# Shaping an antibody Fv against a DUF7718 protein

The target was a bacterial DUF7718 domain-containing protein, of which this sequence may be a single domain: MGEKFWIQDFETGLDRLRVHFISDHGQIKAIFVIQYEAYIDGKWRPIIRFDEAHGFFHKDIMSPSGEKEKIAKSESDKGLALTQAIEDIKNQWRSYRQRYEDKYYGNK

The binder was an antibody Fv with heavy (HC) and light (LC) variable domains, starting as: VH: QVELVQSGAEVKKPGESLKISCKGSGYTSKRDFIGWVRQAPGKGLEWMGEIAPFISFIEYSPSFQGQVTISADKSISTAYLQWSSLKASDTAMYYCARSSIFDIAYDYWGQGTLVTVSS VL: DIALTQPASVSGSPGQSITISCTGTSSDIRLYENISWYQQHPGKAPKLMIYEASVRPSGVSNRFSGSKSGNTASLTISGLQAEDEADYYCSSDVNSEDIWVFGGGTKLTVL

Co-folded model of the target and the binder:
């Protein structure tokens, strides 16, 4: 079995992708986390998280309040699931950051 | 069947630009990473960087950051390695390598492109 | 910074077993969870022999085996044959930015 972990900083230096999974014989065995994180008000904050907690692959959209919107993902091929999660973050991280910041700063 | 076919050998002078290519027979995938590896004459393998365009991923070795450009054209399954101004120290064999196992290892290698830079 | 150290050369006779070591400089042993080994004959491209420290790709002889303990990986070739004479490189993703490093290489001579 292999273990892969990396953090990819985005061009801003204030946004990053965290990826962590385990492989077995060249196949993805488990996805521990695929997470978009943003540096907001002195601290790195999870904004979007994909993982297999609770026995199924899902997407959590985080709120500053600690509430989260959980979306089940139906893709059964873990390699495809991992790629789709990264693409989701790469294509939409600016919108996810804006939505989170609107709640963080707008909820006075 | 996976094949990686690299562009032919190059003989260049210092200061010239160069772009070499690596074409895959199935460079399609949501899993494929393409790396570039340098081997100077009589020396070992040096990882230069890699690209996975479908997840917007490019990474360079610190030793090569700013010295080369790695790019790809997904529509023709081709990755590129590019210099804006060659040096004599760029004389080496350049391999492209593919991971079909999600960046776990390079399971396919191109035949190499020999680049010779001499005045 | 982070490096993988291999012996410059090893030798063996036909039929013997030999082992090539690959030792990392970082004390963070998580960086060595994904060790691979490559064989390179003169004038040829490298070939993947072992990945995930101990897994053989399809088409690689079962005479090749890999293991890992701490910051050291090992490639073992049993039943040594003349065609095993080549350079052998270990490789790892040795930092959190997914930067790959190759060892310096080991020349195997079959006597």
């Amino acid at each position: 079995m292999g273990e892969k972990f990396w953090i990819q900083d985005f061009e801003t230096g204030l946004d990053r992708l965290r990826v962590h999974f385990i492989s077995d014989h060249g196949q993805i065995k488990a996805i521990f986390v695929i997470q978009y994180e943003a540096y907001i008000d002195g601290k790195w904050r999870p904004i979007i998280r994909f993982d297999e907690a609770h026995g199924f692959f899902h997407k959590d959209i985080m709120s500053p309040s600690g509430e989260k919107e959980k979306i089940a993902k139906s893709e059964s091929d873990k390699g495809l699931a991992l790629t789709q999660a990264i693409e989701d973050i790469k294509n939409q991280w600016r919108s996810y950051r804006q939505r989170y910041e609107d709640k963080y700063y707008g909820n006075k | 069947q996976v094949e990686l076919v690299q562009s032919g050998a190059e003989v260049k002078k210092p200061g010239e630009s160069l772009k070499i290519s690596c074409k895959g027979s199935g460079y399609t995938s949501k899993r494929d990473f393409i790396g570039w590896v340098r081997q100077a004459p009589g020396k070992g393998l040096e990882w230069m960087g890699e690209i996975a365009p479908f997840i917007s991923f490019i990474e360079y070795s610190p030793s090569f950051q700013g010295q080369v450009t790695i790019s790809a054209d997904k529509s023709i399954s081709t990755a590129y390695l590019q210099w804006s101004s060659l040096k004599a120290s760029d004389t080496a064999m350049y391999y492209c390598a593919r991971s079909s196992i999600f960046d776990i290892a390079y399971d396919y290698w191109g035949q190499g492109t020999l680049v010779t830079v001499s005045s | 910074d982070i490096a993988l150290t291999q012996p410059a050369s090893v030798s063996g006779s036909p039929g013997q077993s030999i082992t090539i070591s690959c030792t990392g400089t970082s004390s963070d042993i998580r960086l060595y969870e994904n060790i691979s080994w490559y064989q390179q004959h003169p004038g040829k491209a490298p070939k993947l022999m072992i990945y995930e420290a101990s897994v053989r790709p399809s088409g690689v002889s079962n005479r090749f085996s890999g293991s890992k303990s701490g910051n050291t990986a090992s490639l073992t070739i049993s039943g040594l044959q003349a065609e095993d004479e080549a350079d052998y490189y270990c490789s790892s993703d040795v930092n959190s930015e997914d930067i790959w490093v190759f060892g310096g290489g080991t020349k195997l001579t079959v006597l």

The site covered the target's N-terminal strand (G2 to Q8), a strand-loop-strand segment (F21 to I28) and a helix (G79 to K90). Numbering is sequential along each chain, and residues without an HC or LC label belong to the target. All structures and binding effects here came from prediction, not measurement. Each step was compared with the working design, the best so far, and its edits were carried forward only where stated.

## The helix and the H25 loop

Step 1 made HC R31->L / HC F54->A / LC N34->Q, after which the Fv was predicted to bind more weakly. HC F54 had rested against T83 on the helix, while HC R31 grazed G79 and L80, and LC N34 grazed E3. The variant could not be placed reliably on the target. Removing the aromatic ring may have cost packing, but the edits were not separated.

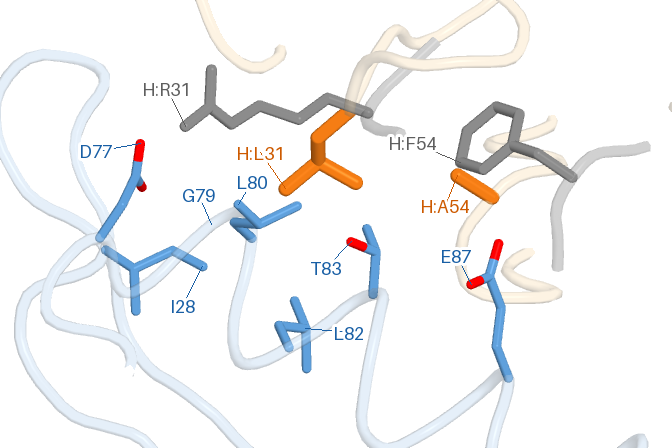
HC R31->L / HC F54->A near G79, L80 and T83, with old side chains gray, new ones orange and target residues blue. Only one of the repeated predictions is pictured each time, with dashes for its possible hydrogen bonds; the text follows the consensus of the predictions, so the two can differ.

In step 2, the HC F54->L / HC I104->L variant had a far looser predicted hold than the working design. The original residues had lain against T83 and S23, respectively, and no dependable complex emerged with the leucines. Both positions stayed hydrophobic, which suggested that shape mattered at one or both.

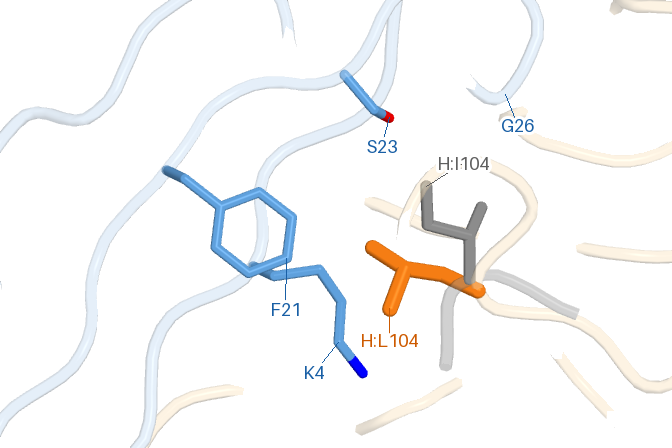
HC I104->L overlaid on the earlier pose, near K4, F21 and S23.

Had step 3's LC E52->N been adopted, the target was expected to be held far more weakly. In CDR-L2, LC E52 had touched M1, G2, S23 and D24, and hydrogen-bonded to S23 and the backbone of H25 and G26. The variant's placement was uncertain, but the shorter, neutral asparagine probably could not maintain that network. Those bonds seemed to outweigh any repulsion between the glutamate and nearby D24.

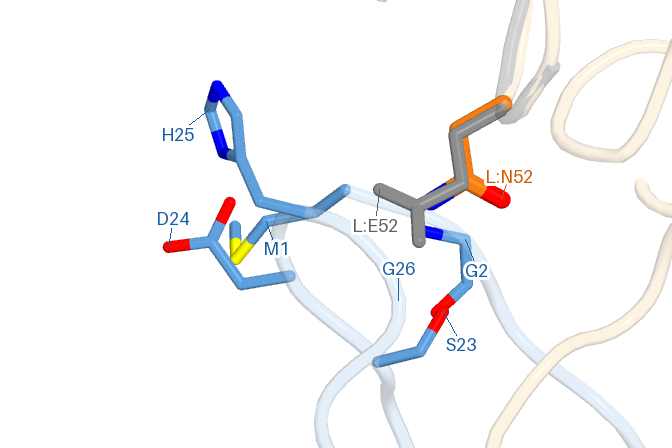
LC E52->N overlaid on the earlier pose, beside S23, D24, H25 and G26.

Following LC E52->I / LC D93->Y in step 4, computed binding was much weaker. An isoleucine side chain cannot hydrogen-bond to the H25 loop, and tyrosine lacks the charge with which LC D93 had formed a salt bridge to K4. With no trustworthy structure, neither loss could be singled out.

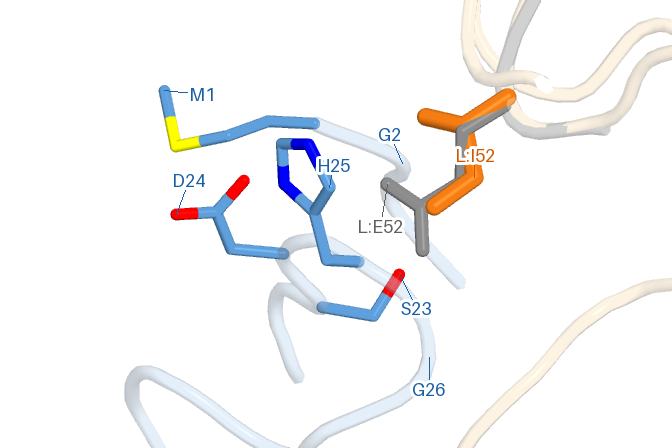
LC E52->I overlaid on the earlier pose, near M1, S23 and H25.

## The aromatic face of the strands

Judged against the working design, step 5's HC F57->M gave a far looser modelled grip. The CDR-H2 phenylalanine had lain against W6 and Q8. The variant found no clear binding position, perhaps because flexible methionine is a poor substitute for a flat, rigid ring beside tryptophan.

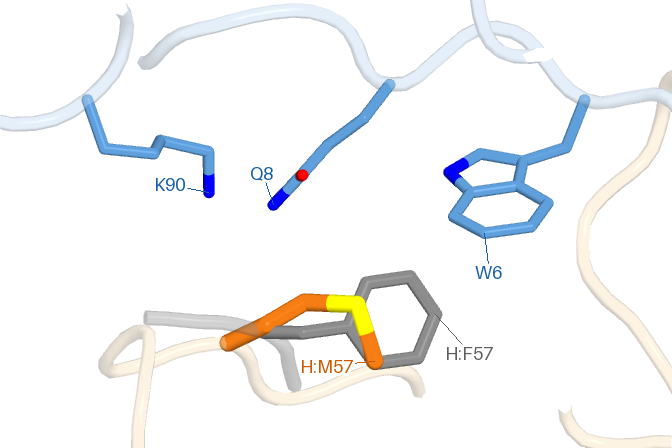
HC F57->M overlaid on the earlier pose, near W6, Q8 and K90.

Adopting HC F102->K in step 6 was predicted to leave the target far more weakly held. This CDR-H3 ring had nestled against F21, I28 and L82, a hydrophobic patch where strands and helix meet. No reliable complex was obtained. Lysine would probably have paid heavily for moving its charge out of water and into that patch.

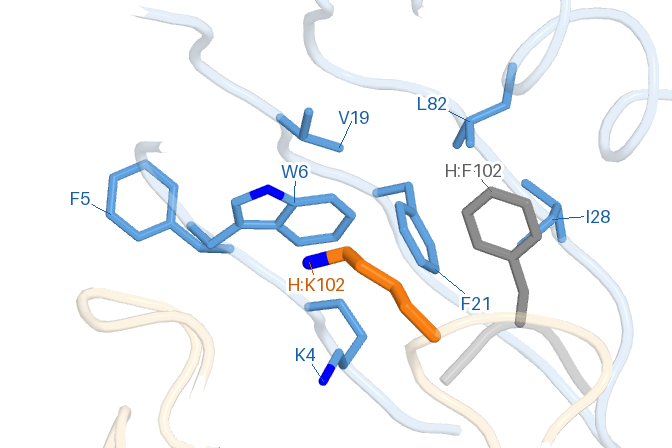
HC F102->K overlaid on the earlier pose, among F21, I28 and L82.

After HC R31->G / LC D93->W in step 7, the Fv was predicted to bind more strongly. In CDR-L3, LC W93 replaced the salt bridge to K4 with packing against that lysine and a hydrogen bond to the F5 backbone. HC G31 only brushed T83, much as the arginine had brushed G79 and L80.

LC D98 also lost its salt bridge to K4 but gained a bond to the I7 backbone, and LC N34 gained one to the E3 backbone. Packing and backbone bonds seemed to suit this strand better than charge pairing, although neither edit was tested alone. Both entered the working design.

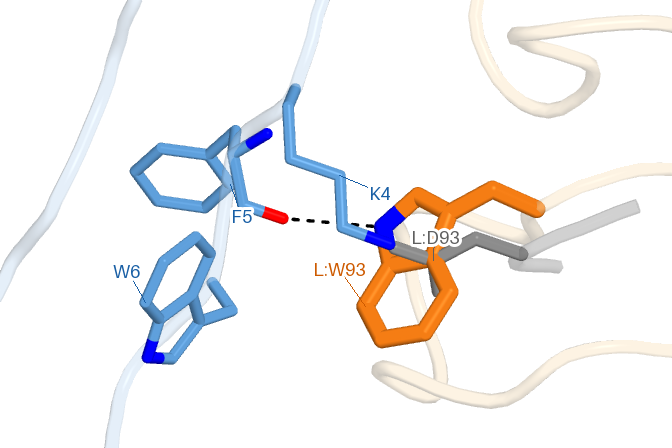
LC D93->W beside K4, F5 and W6.

Against this new working design, step 8's HC F33->I / LC N95->L variant had a far looser computed hold. HC F33 had only skimmed W6, and LC N95 had only skimmed F5. Such light contacts did not explain so large a drop, and the variant gave no dependable structure to inspect.

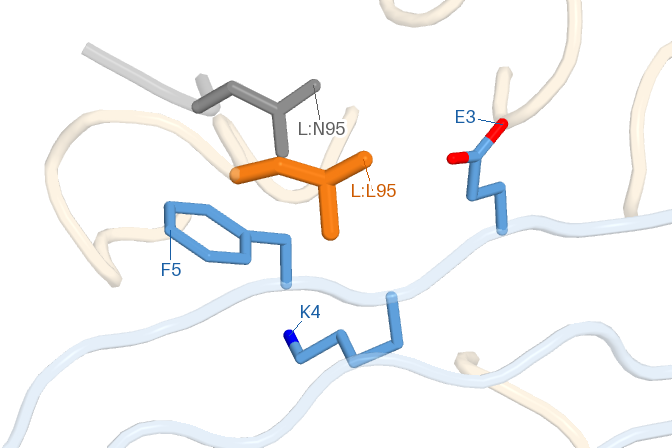
LC N95->L overlaid on the earlier pose, near E3, K4 and F5.

## The I28 patch and its surroundings

Had HC F102->Y been adopted in step 9, the target was expected to be held much more weakly. The phenylalanine now contacted G79 as well as F21, I28 and L82. The variant could not be positioned with confidence. In this arrangement, the patch may have offered tyrosine's hydroxyl neither room nor a polar partner.

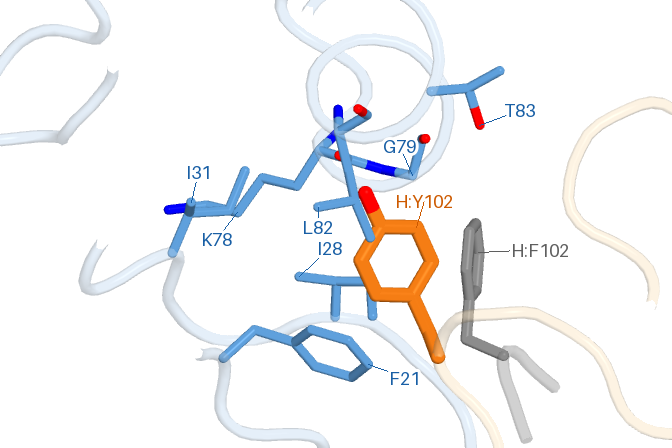
HC F102->Y overlaid on the earlier pose, among F21, I28, G79 and L82.

Following HC G31->L in step 10, predicted binding was weaker. The CDR-H1 leucine turned a glancing contact with T83 into real packing, and LC E33 gained contact with E3. However, HC F54 left T83, HC I101 left G26, and HC S56 lost its backbone hydrogen bond to K90. The local gain apparently cost more elsewhere.

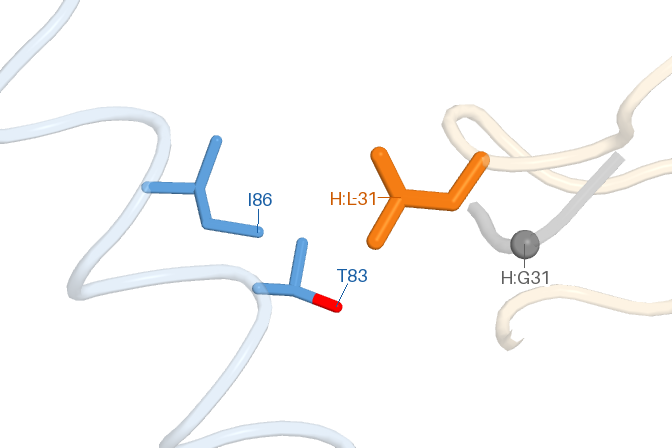
HC G31->L near T83 and I86, with the old binder overlaid on the new pose.

Compared with the working design, step 11's HC I55->Y / LC E52->R variant had a far looser modelled grip. HC I55 had leaned on I86, where tyrosine may have been too bulky. Arginine might seem a natural partner for D24, but its side chain cannot accept hydrogen bonds from the loop backbone as glutamate can. No reliable structure was available to distinguish these explanations.

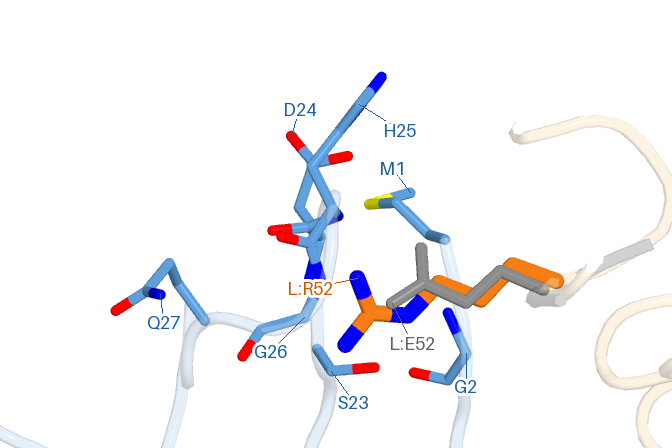
LC E52->R overlaid on the earlier pose, beside D24, H25 and G26.

With HC G31->L / HC F102->Y / LC D98->Q in step 12, the target was predicted to be held more tightly. HC L31 lay against T83 and I86. HC Y102 kept I28 and G79 but left F21 and L82 for G26, while HC I101 moved from G26 onto F21 and I28. LC Q98 preserved the aspartate's contacts with W6 and the I7 backbone. HC I55 gained a backbone bond to Q8, although HC F54 and HC S56 suffered the same losses as in step 10.

Each HC edit had been unfavorable alone, so context mattered. Repacking of CDR-H3 may have accommodated the hydroxyl, and LC Q98 removed a charge no longer paired with K4, but no single edit could take the credit. All three were carried forward.

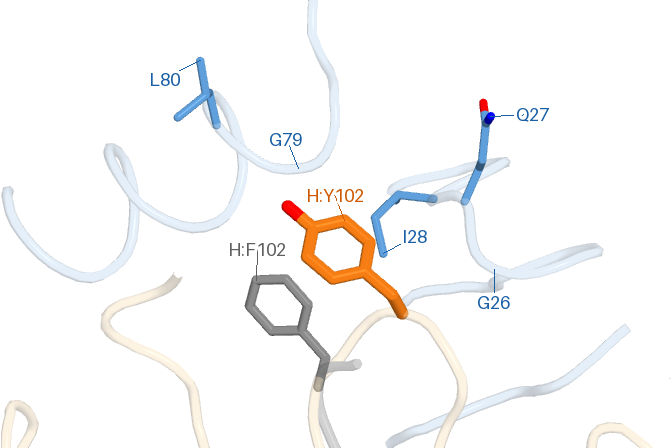
HC F102->Y near G26, I28 and G79, with the old binder overlaid on the new pose.

After step 13's HC Y102->M / LC E52->T / LC N95->V, computed binding was far weaker. HC M102 retained I28 and G79 and added a backbone bond to S23, but lost G26. LC T52 touched only M1, giving up the bonds to H25 and G26. LC N95 had by now settled against K4 and F5, bonding to the backbone of E3 and F5, whereas valine merely rested on E3. The lost hydrogen bonds plausibly outweighed gains such as a salt bridge from LC R30 to E3.

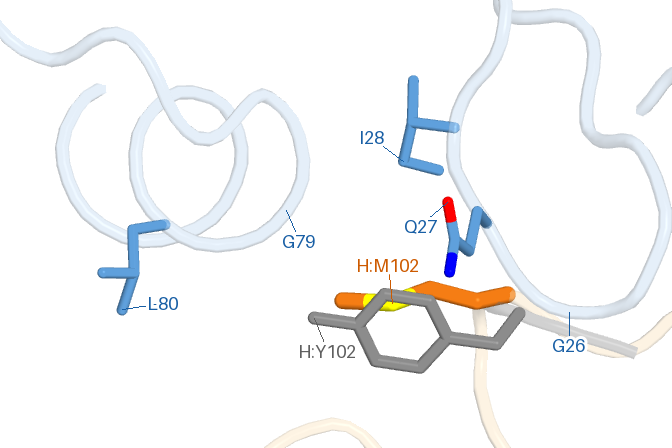
HC Y102->M near G26, Q27, I28 and G79.

In step 14, the predicted hold of HC I55->N was far looser than the working design's. The isoleucine's contacts were backbone hydrogen bonds to Q8 and K90, which asparagine could in principle keep, so they did not explain the result. The variant had no clear placement. Earlier packing against I86 hinted that the position favored an aliphatic side chain.

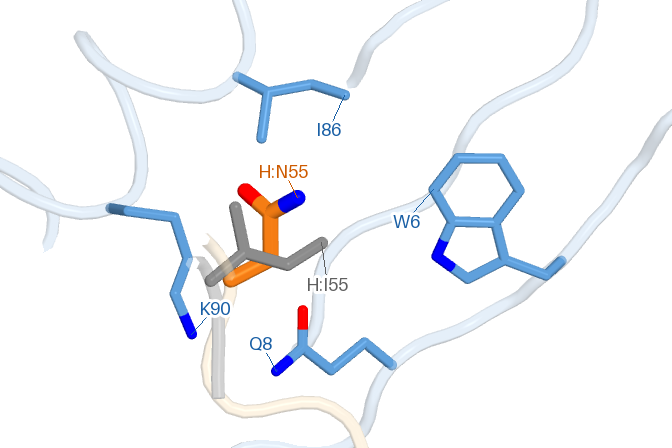
HC I55->N overlaid on the earlier pose, near Q8, I86 and K90.

## Along the N-terminal strand

Adopting LC E33->N in step 15 was expected to leave the target more tightly held. The CDR-L1 glutamate had sat close to the likewise negative E3, whereas asparagine only brushed M1 and G2. LC Y32 gained packing against E3 and F5, and HC Y102 reached Q27, although LC E52 lost its bond to G26. Relieving the repulsion probably let the loop settle against the strand. The edit joined the working design.

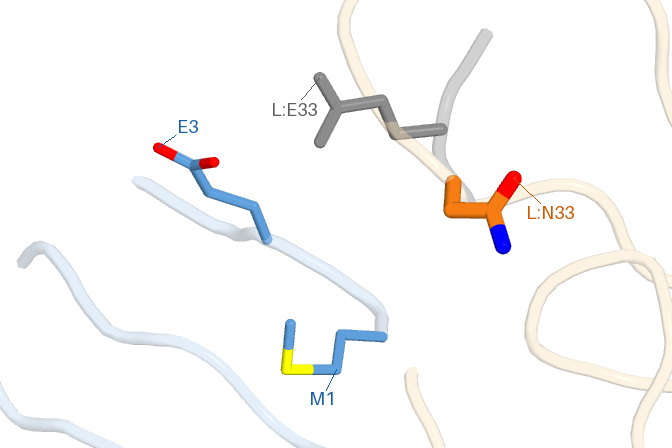
LC E33->N near M1 and E3.

Following LC N95->F in step 16, the Fv was predicted to bind far more weakly. The ring covered E3, K4 and F5 but could not reproduce the amide's hydrogen bonds to the E3 and F5 backbone. LC Y32 also lost contact with F5. New packing elsewhere, including HC I55 against W6, apparently did not repay these losses.

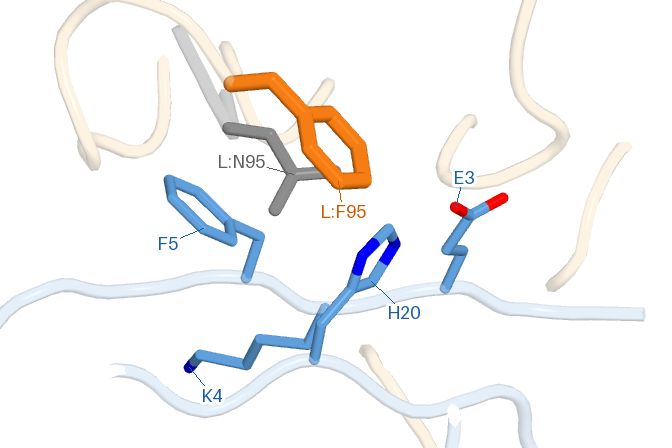
LC N95->F beside E3, K4 and F5.

Judged against the working design, step 17's HC I101->V / LC N95->Y variant had a much looser computed grip. HC I101 had occupied the F21, I28 and L82 patch, which the smaller valine might fill less well. Tyrosine, like phenylalanine, probably could not replace the backbone-binding amide of LC N95. The modelled complex was too uncertain to check either idea.

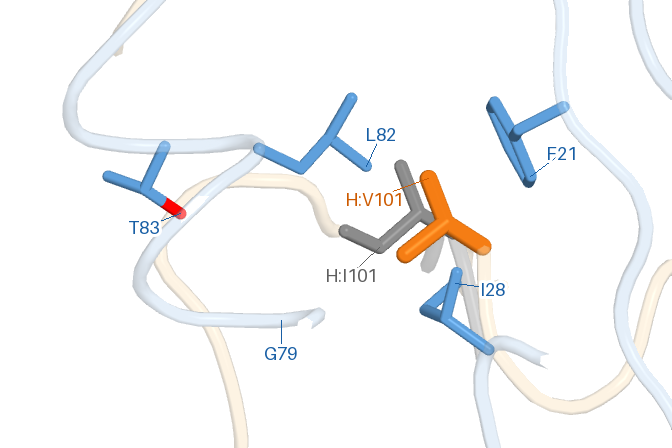
HC I101->V among F21, I28 and L82.

Had step 18's HC L31->E / HC F57->Q / LC V55->Y been adopted, the target was expected to be held more weakly. All three positions kept their packing partners: T83, W6 with Q8, and H25, respectively. HC Q57 even added a hydrogen bond to W6, and LC Y55 bonded to D24 and the M1 backbone. However, HC K30 lost its salt bridge to E87, and HC I101 left F21 and I28 for W6. The extra polar contacts seemed to be worth less than those they displaced.

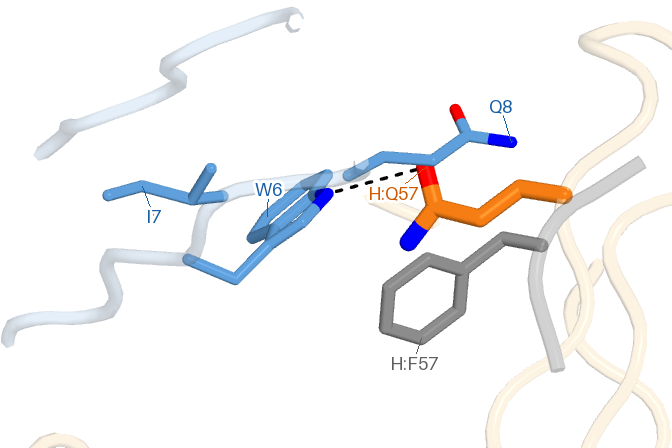
HC F57->Q beside W6, I7 and Q8.

## The interface as a whole

The best design came from step 15 and was predicted to bind far better than the start, with a confidently modelled interface. It carried HC R31->L / HC F102->Y / LC E33->N / LC D93->W / LC D98->Q.

Its sequence was: VH: QVELVQSGAEVKKPGESLKISCKGSGYTSKLDFIGWVRQAPGKGLEWMGEIAPFISFIEYSPSFQGQVTISADKSISTAYLQWSSLKASDTAMYYCARSSIYDIAYDYWGQGTLVTVSS VL: DIALTQPASVSGSPGQSITISCTGTSSDIRLYNNISWYQQHPGKAPKLMIYEASVRPSGVSNRFSGSKSGNTASLTISGLQAEDEADYYCSSWVNSEQIWVFGGGTKLTVL

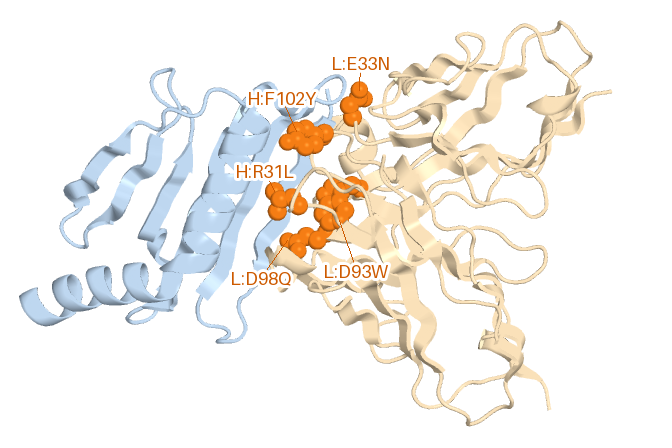
The final complex, with the target pale blue, the binder pale orange and side chains that differ from the start as orange spheres.

The predictions favored well-fitted hydrophobic and aromatic side chains on the HC: HC I101 against F21, I28 and L82, the ring of HC F57 against W6 and Q8, and aliphatic HC I55 beside I86. HC Y102 at I28 and HC L31 at T83 were favored only when combined with each other and LC Q98.

On the LC, they favored polar side chains able to reach the target's backbone: LC E52 at the H25 loop, and LC N95 and LC Q98 along the N-terminal strand. They also favored a neutral LC N33 near E3 and, as part of a paired edit, LC W93 against K4.

They disfavored lysine in the hydrophobic patch, an acid at LC position 33, loss of the HC F54 or HC F57 ring, and any replacement tried for LC E52 or LC N95, though several of those were tested only alongside other edits.